The target is a peptidase from Enterobacterales, possibly a single domain of it.

Target sequence: MTTIAWDGVVLASDTQSTTGDMICSLKEKKIFQLKENEMWNINGEKIQAFGAAGDCGCETAIIEHLVTGMNYKSDFPEIMSFSAIAIVGKNVSYLIFKEKDKKTASISLHIDFFSVGSGSVIARTAMSLGRNAIEAVKVAIDMDVYSGGDVNLYRIE

Starting minibinder sequence: VIFDDADLEGMFREMAQEYYRAKKYADKSGDERALRKLRRFGEFLRFFRSLFEAYRRRRRRRQ

A model of the two together, with the target as the first chain:
Amino acid sequence: MTTIAWDGVVLASDTQSTTGDMICSLKEKKIFQLKENEMWNINGEKIQAFGAAGDCGCETAIIEHLVTGMNYKSDFPEIMSFSAIAIVGKNVSYLIFKEKDKKTASISLHIDFFSVGSGSVIARTAMSLGRNAIEAVKVAIDMDVYSGGDVNLYRIE
Amino acid sequence: VIFDDADLEGMFREMAQEYYRAKKYADKSGDERALRKLRRFGEFLRFFRSLFEAYRRRRRRRQ
Repeated sequence: MTTIAWDGVVLASDTQSTTGDMICSLKEKKIFQLKENEMWNINGEKIQAFGAAGDCGCETAIIEHLVTGMNYKSDFPEIMSFSAIAIVGKNVSYLIFKEKDKKTASISLHIDFFSVGSGSVIARTAMSLGRNAIEAVKVAIDMDVYSGGDVNLYRIE
Repeated sequence: VIFDDADLEGMFREMAQEYYRAKKYADKSGDERALRKLRRFGEFLRFFRSLFEAYRRRRRRRQ
């Protein structure tokens, strides 16, 4: 369970991992950024970073496709479910939704703020009221039983 | 900010579902951390409903 928020400049997350209702970690990494000697691509566009909420191991599957070039034909395990926000640049992201029992993910270009995960609606409401992504995640951590720990972030330069 | 009545209703429904799932766990277990969060979340849900009504009024006035 997770809160990921993007405000157009910052991608932020909580750090709590939960199995069932039990906290497994308060130091779970949910934001992943491009390394100096790597290339991540969706639909021909370079991806700077992403945050993911969903089944364990989804980040590995996402990275494998980002390296080879992700598009609507990219296959994921049918049992895998996740939601992700992948950063193109200022105010521009891809929203990636993989449902259980589907081979491929829904991939769409998005302008403006967004959020995914169990605390996503709390965070999105906060951003709608003028809060940035860091503040929005803090609000979600405060209210969502399945979000917690610290706020991790990636800031676009 | 882009909202319509269907979007706001859907957002409220999602939060209510999350709230009651967590409440079922917290009530059964007595988890104090969860109970503290749920008190704040409950207050937020009331506030969200107020925001939703204000937003609907604002949209009507723009017509």

All structures here are computed rather than measured, as is every verdict on whether a swap strengthens, weakens or preserves binding.

## Candidate 1: F3Y

Phe3, in the binder's N-terminal loop, rests against the target's Ser128, and F3Y adds a hydroxyl to its ring. Predicted affinity is higher than for the starting design, making this the current lead. Tyr3 hydrogen-bonds to Ser128, which plausibly explains the gain, and the binder's Arg21 also picks up a contact with target Met1.

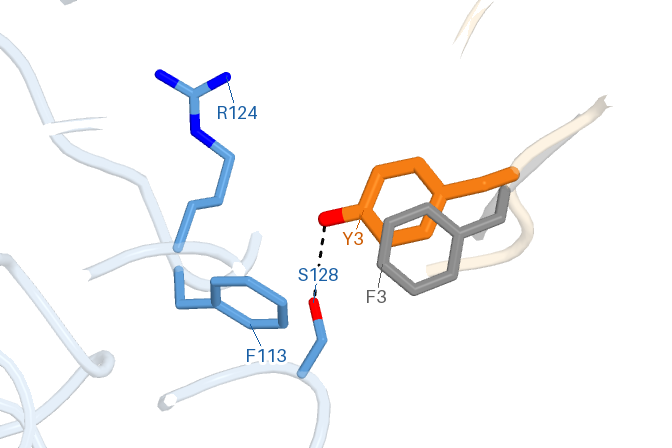
F3Y, with the old side chain in gray, the new one in orange, and target residues Phe113, Arg124 and Ser128 in blue. Only one of the repeated predictions is pictured each time, with dashes for its possible hydrogen bonds; a bond that most other predictions lack is treated as absent in the text.

## Candidate 2: K37A and F48L

Both swaps fall in the binder's second helix. K37A trims a lysine that hydrogen-bonds to the target backbone at Ile141, Asp144 and Ser147, while F48L replaces a ring touching target Thr125. The candidate scores far below the current lead, with no reliable placement on the target. Losing the lysine's hydrogen bonds is a likely cause, though F48L may contribute.

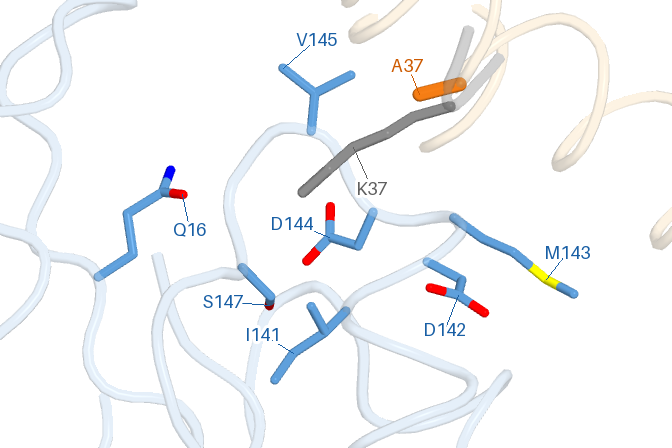
K37A overlaid on the earlier pose, near target residues including Ile141, Asp144 and Ser147.

## Candidate 3: E18M and F41M

E18M replaces a first-helix glutamate that touches the target's Ser118 and sits near its similarly charged Asp144. F41M replaces a second-helix ring lying against target Ile122 and Met143. Together they are predicted to be neutral, and neither is kept.

Binder Met18 reaches target Met1, Ser118 and Tyr146, while binder Met41 loses Ile122. Relief of charge repulsion may be offsetting poorer packing.

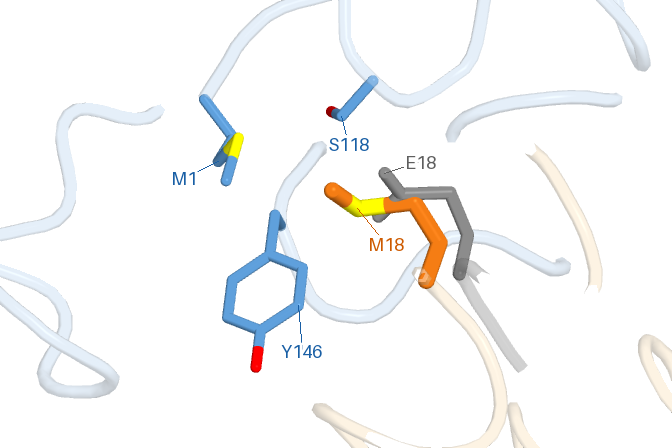
E18M with target residues Met1, Ser118 and Tyr146.

## Candidate 4: V1S

In the current lead, Val1 touches the target's Asp112 and Phe113. V1S puts a small polar residue there, and the candidate ranks lower. Ser1 retains only Phe113, and the binder's Glu18 and Arg21 lose touch with target Ser118 and Met1, respectively. That thinner contact may account for the drop on this lead.

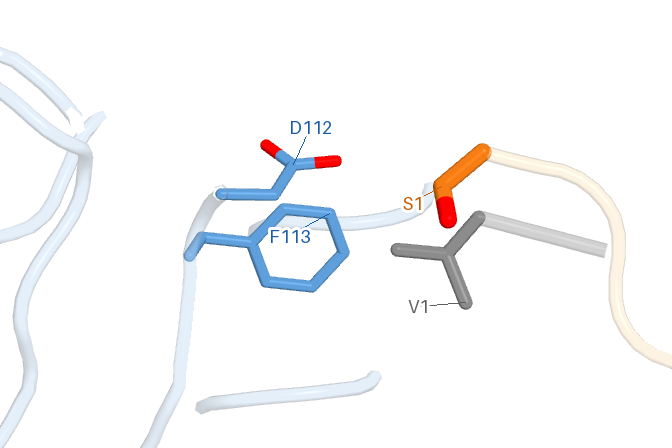
V1S beside target residues Asp112 and Phe113.

## Candidate 5: E18K and F44M

E18K reverses the binder's charge near target Asp144, and F44M removes a second-helix ring nestled against target Ile122, Thr125 and Met143. This is a much poorer predicted binder, without a dependable docked structure. Since a lysine near an aspartate should be electrostatically reasonable, suspicion falls on the missing ring, but the pair cannot settle the question.

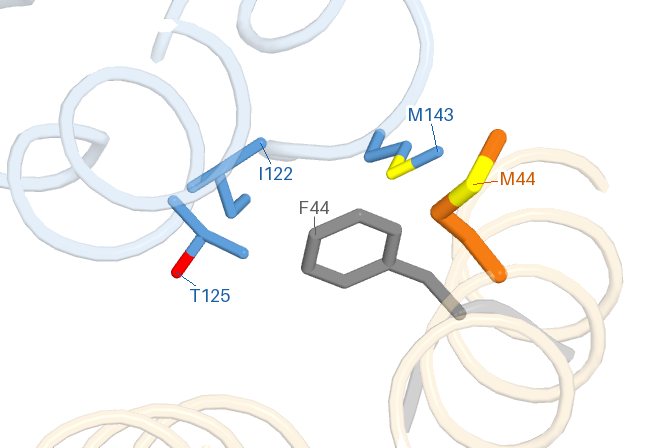
F44M with target residues Ile122, Thr125 and Met143.

## Candidate 6: R21Q and A34V

R21Q shortens and neutralizes a first-helix arginine that touches target Met1 and Tyr146. A34V enlarges a second-helix alanine facing target Val145. Predicted affinity is far lower, and the binder's position becomes uncertain. Lost arginine contacts, crowding by the branched valine, or both could be responsible.

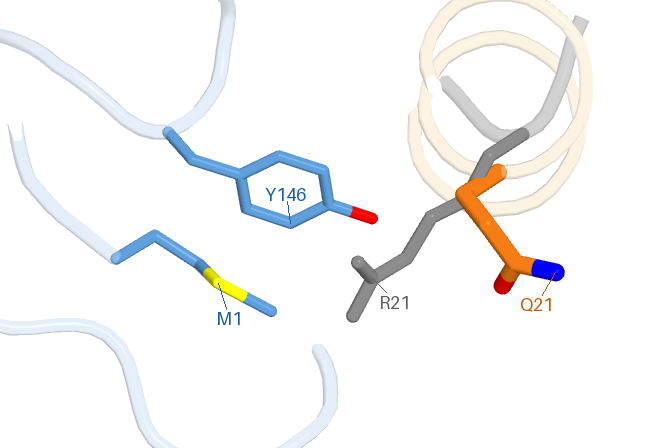
R21Q near target residues Met1 and Tyr146.

## Candidate 7: F41L

The binder's Phe41 lies against target Ile122 and Met143, and F41L makes it smaller while keeping it hydrophobic. The swap is predicted to be deleterious.

Leu41 keeps both partners, but other contacts disappear, including binder Met15 with target Ile122 and binder Phe48 with target Thr125. Among these particular neighbors, leucine seems to loosen the surrounding packing.

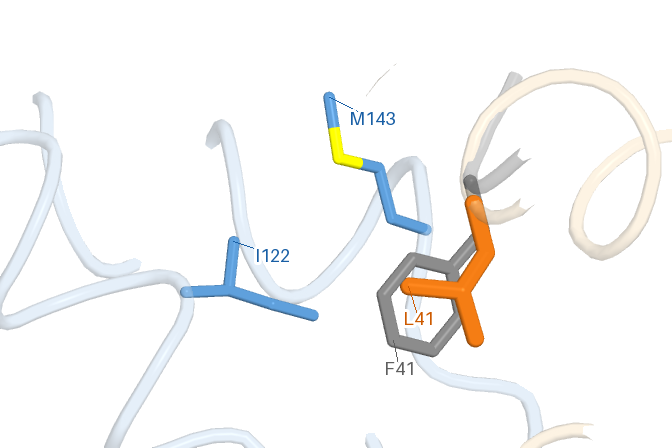
F41L with target residues Ile122 and Met143.

## Candidate 8: R33F and F44W

R33F replaces a second-helix arginine that touches target Ile23 and hydrogen-bonds to the backbone of target Val145. F44W enlarges the ring facing the target's Ile122, Thr125 and Met143. The candidate ranks far lower and yields no trustworthy complex. Phenylalanine cannot supply the arginine's hydrogen bond, and tryptophan may be too bulky for its site, so either swap could be at fault.

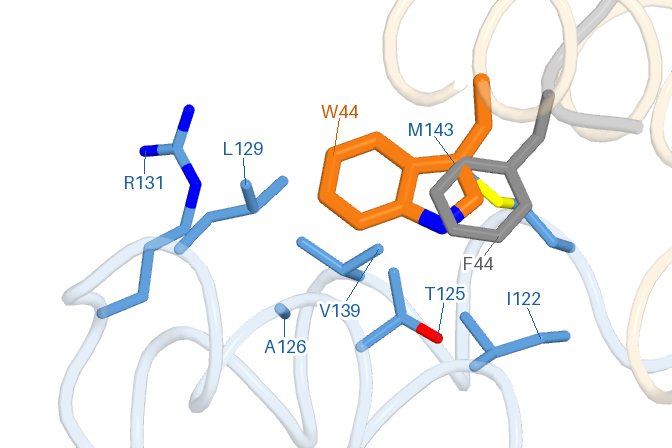
F44W among target residues including Ile122, Thr125, Leu129 and Met143.

## Candidate 9: M11L

Met11, in the binder's first helix, leans on target Val121. M11L exchanges its flexible chain for a branched one of similar size. The result scores far below the current lead, and no binding mode emerges clearly. Leucine may fit poorly in this arrangement of side chains, but there are no reliable new contacts to check that against.

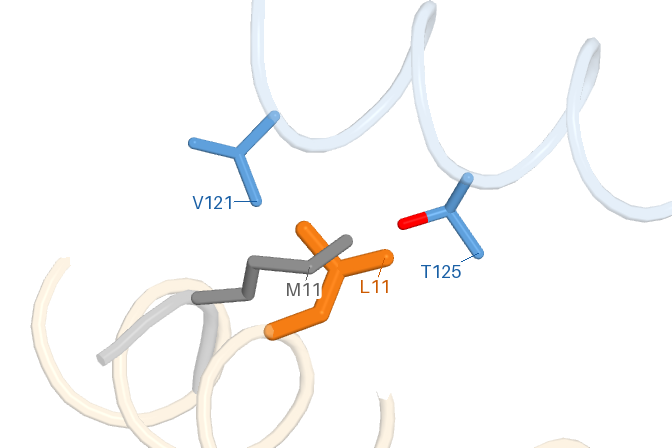
M11L beside target residues Val121 and Thr125.

## Candidate 10: F44Y

F44Y adds just a hydroxyl to the binder ring that meets target Ile122, Thr125 and Met143. Predicted affinity is much lower, and the binder has no well-defined position.

This largely nonpolar site probably offers the hydroxyl too little room or no good partner. Together with the candidates carrying methionine and tryptophan here, the result suggests a close fit to phenylalanine.

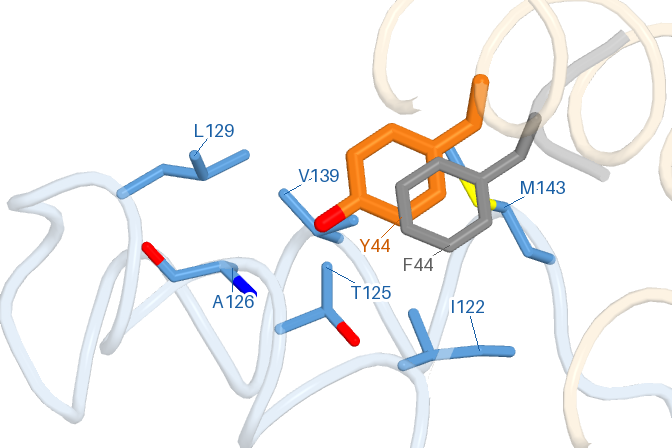
F44Y with target residues Ile122, Thr125, Ala126, Leu129, Val139 and Met143.

## Candidate 11: M15F and F41R

M15F puts a ring in the binder's first helix, where methionine touches target Val121 and Ile122. F41R puts a charge where phenylalanine meets target Ile122 and Met143. The pair is predicted to be strongly deleterious, leaving no credible bound structure. Burying arginine against hydrophobic residues is probably costly, though the added bulk at position 15 could also matter.

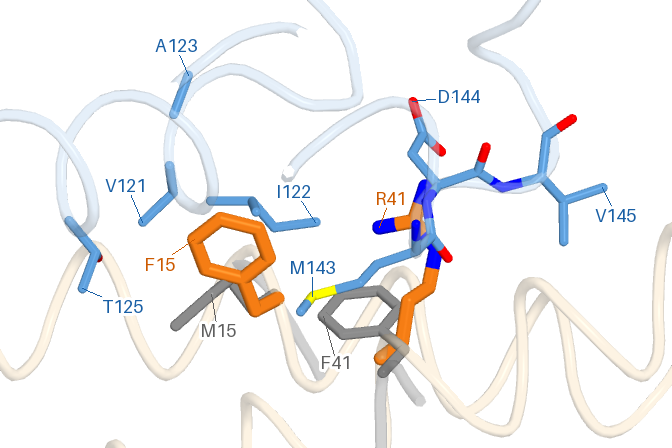
M15F and F41R overlaid on the earlier pose, with target residues including Val121, Ile122 and Met143.

## Candidate 12: M15L and F41L

M15L and F41L place leucines at the same two binder positions, whose old side chains share target Ile122 and also reach its neighbors Val121 and Met143, respectively. The candidate ranks higher and becomes the current lead, carrying both swaps along with F3Y.

Both leucines touch Ile122, and Leu41 keeps Met143. Elsewhere, binder Arg33 gains a hydrogen bond to target Gln16, binder Tyr25 reaches target Val145, and binder Phe44 reaches target Ala126. The binder's Val1 and Met11 let go of target Phe113 and Val121, respectively.

F41L alone scores below the previous lead, so adding M15L reverses its outcome, perhaps by letting both helices settle around Ile122. Whether M15L would help by itself is untested.

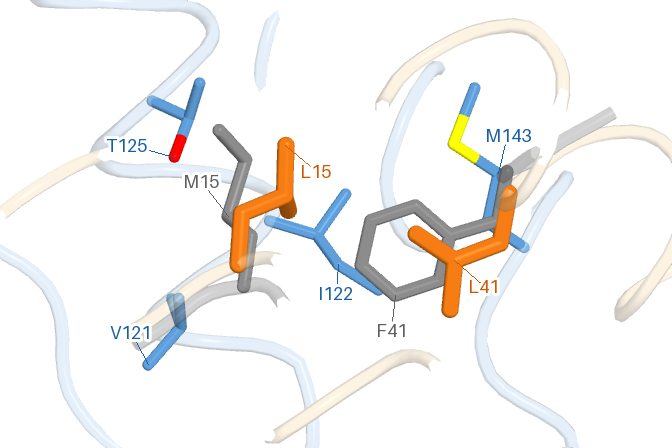
M15L and F41L, with the old binder overlaid on the new pose beside target Val121, Ile122, Thr125 and Met143.

## Candidate 13: A34V

The binder's Ala34 now only grazes target Val145, and A34V adds bulk there with no accompanying swap. Predicted affinity is far lower.

Val34 does contact Val145, but neighboring binder Arg33 loses its hydrogen bonds to target Gln16 and the Val145 backbone. The larger side chain appears to obstruct that close approach, which could also help explain candidate 6.

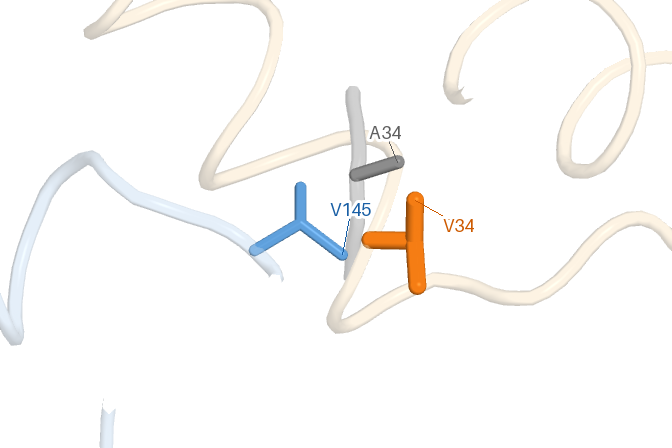
A34V next to target Val145.

## Candidate 14: V1N

Val1 has no lasting contact with the target in the current lead, and V1N turns it into a polar asparagine. The candidate is a much poorer predicted binder.

Asn1 also stays free, yet the binder shifts. Despite some new first-helix contacts, its Arg33 loses the hydrogen bond to target Val145, and its Phe44 loses target Ala126 and Leu129. The contacts do not explain why a terminal swap causes this movement.

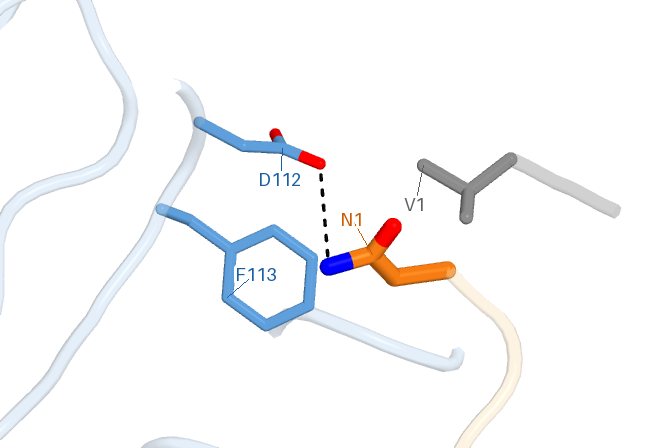
V1N with target residues Asp112 and Phe113.

## Candidate 15: V1S and M11L

V1S changes the binder's unengaged first residue, while M11L replaces a methionine that now rests on target Ser128. The pair scores above the current lead and takes its place.

Ser1 makes no consistent contact, whereas Leu11 lies against target Arg124 and Thr125. Each swap alone is predicted to be deleterious on the earlier lead, so the leucines at binder positions 15 and 41 may have changed what fits. Leu11's packing is a plausible source of the gain, but neither swap is isolated in this setting.

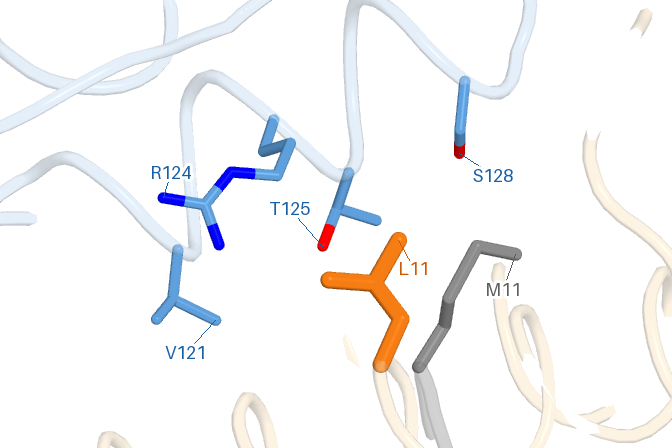
M11L with target residues Val121, Arg124, Thr125 and Ser128.

## Candidate 16: K28R and Y55R

K28R and Y55R introduce an arginine into each binder helix, replacing residues that do not regularly touch the target. Predicted affinity is about the same, so the current lead stays. Neither arginine engages the target, which probably explains the lack of effect.

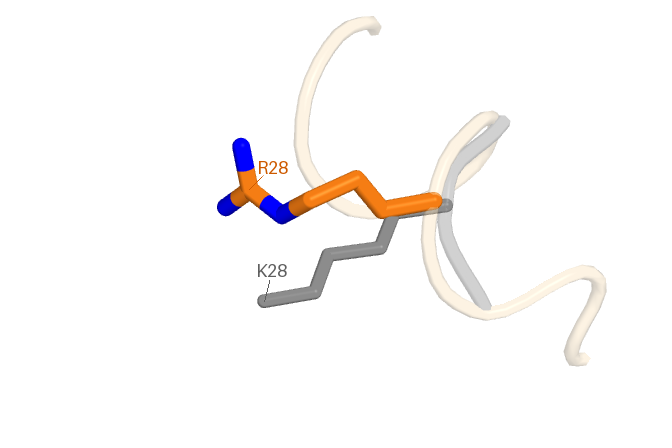
K28R, with no target residue near enough to draw.

## Candidate 17: E18T and K28R

E18T shortens the binder's Glu18, now touching target Val121, and K28R again changes a lysine away from the interface. The candidate ranks about level with the current lead and is not kept. Thr18 touches target Ile122 instead and Arg28 remains free, so one modest contact seems to substitute for another.

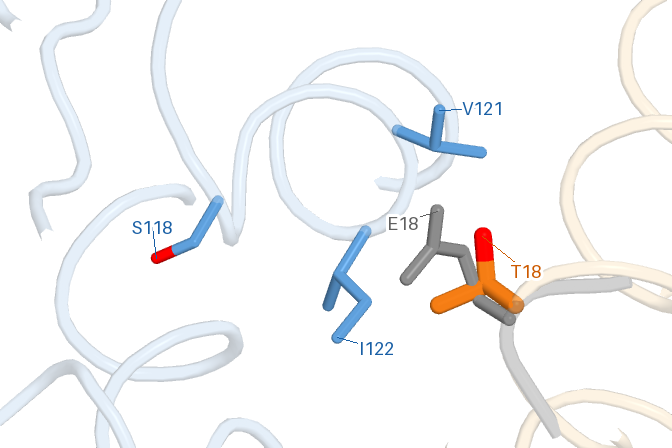
E18T near target residues Ser118, Val121 and Ile122.

## Candidate 18: E18T and Y25F

E18T again replaces the glutamate beside target Val121, while Y25F removes the hydroxyl from a first-helix tyrosine touching target Asp21 and Val145. The combination is predicted to be neutral, and the current lead stands.

Thr18 meets target Ile122, Phe25 keeps only Asp21, and binder Arg33 loses a hydrogen bond to the backbone of target Ser147. These losses appear to be either minor or compensated.

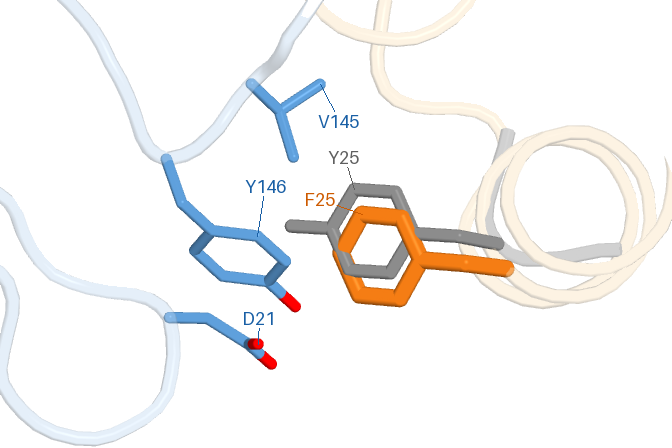
Y25F with target residues Asp21, Val145 and Tyr146.

## Candidate 19: L15N and R40M

L15N puts a polar amide where the binder's leucine covers target Val121 and Ile122. R40M removes the charge from a second-helix residue lying along target Asp142 and Met143. The candidate scores far below the current lead and cannot be placed with confidence. Asparagine likely suits the hydrophobic patch poorly, and losing a positive charge beside Asp142 may add to the cost.

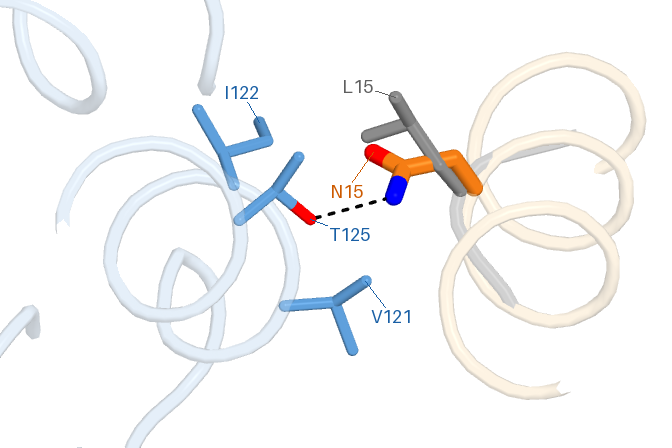
L15N with target residues Val121, Ile122 and Thr125.

## The resulting design

Candidate 15 is the best overall. It carries V1S, F3Y, M11L, M15L and F41L, ranks far higher than the starting design, and has a confidently predicted interface.

Final sequence: SIYDDADLEGLFRELAQEYYRAKKYADKSGDERALRKLRRLGEFLRFFRSLFEAYRRRRRRRQ

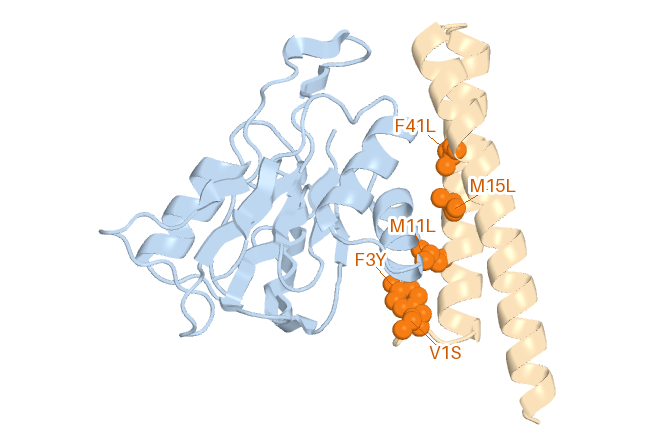
The whole final complex, with the target in pale blue, the binder in pale orange, and side chains that differ from the start as orange spheres.

## What this target wants

The predictions favor closely fitted hydrophobic side chains over the target's helical surface from Val121 to Leu129 and around Met143. That means phenylalanine at binder position 44, with Phe48 alongside, and leucines at 11, 15 and 41. These leucines are best treated as a set, since Leu11 and Leu41 each lower predicted affinity when introduced without the others.

Polar contacts frame this patch. Binder Lys37 and Arg33 donate hydrogen bonds to the target backbone between Ile141 and Ser147, Arg33 also reaches target Gln16, and a small alanine at binder position 34 appears to leave room for it. At the other edge, tyrosine is favored at binder position 3, beside target Ser128.

Binder positions 18, 25, 28 and 55 tolerate some variation, although position 1 shows that a residue without contacts can still matter. The predictions argue against a hydroxyl on Phe44 and extra bulk at position 34. Less directly, the paired swaps also argue against resizing Phe44, putting polar or charged residues at 15 or 41, and giving up Arg33 or Lys37.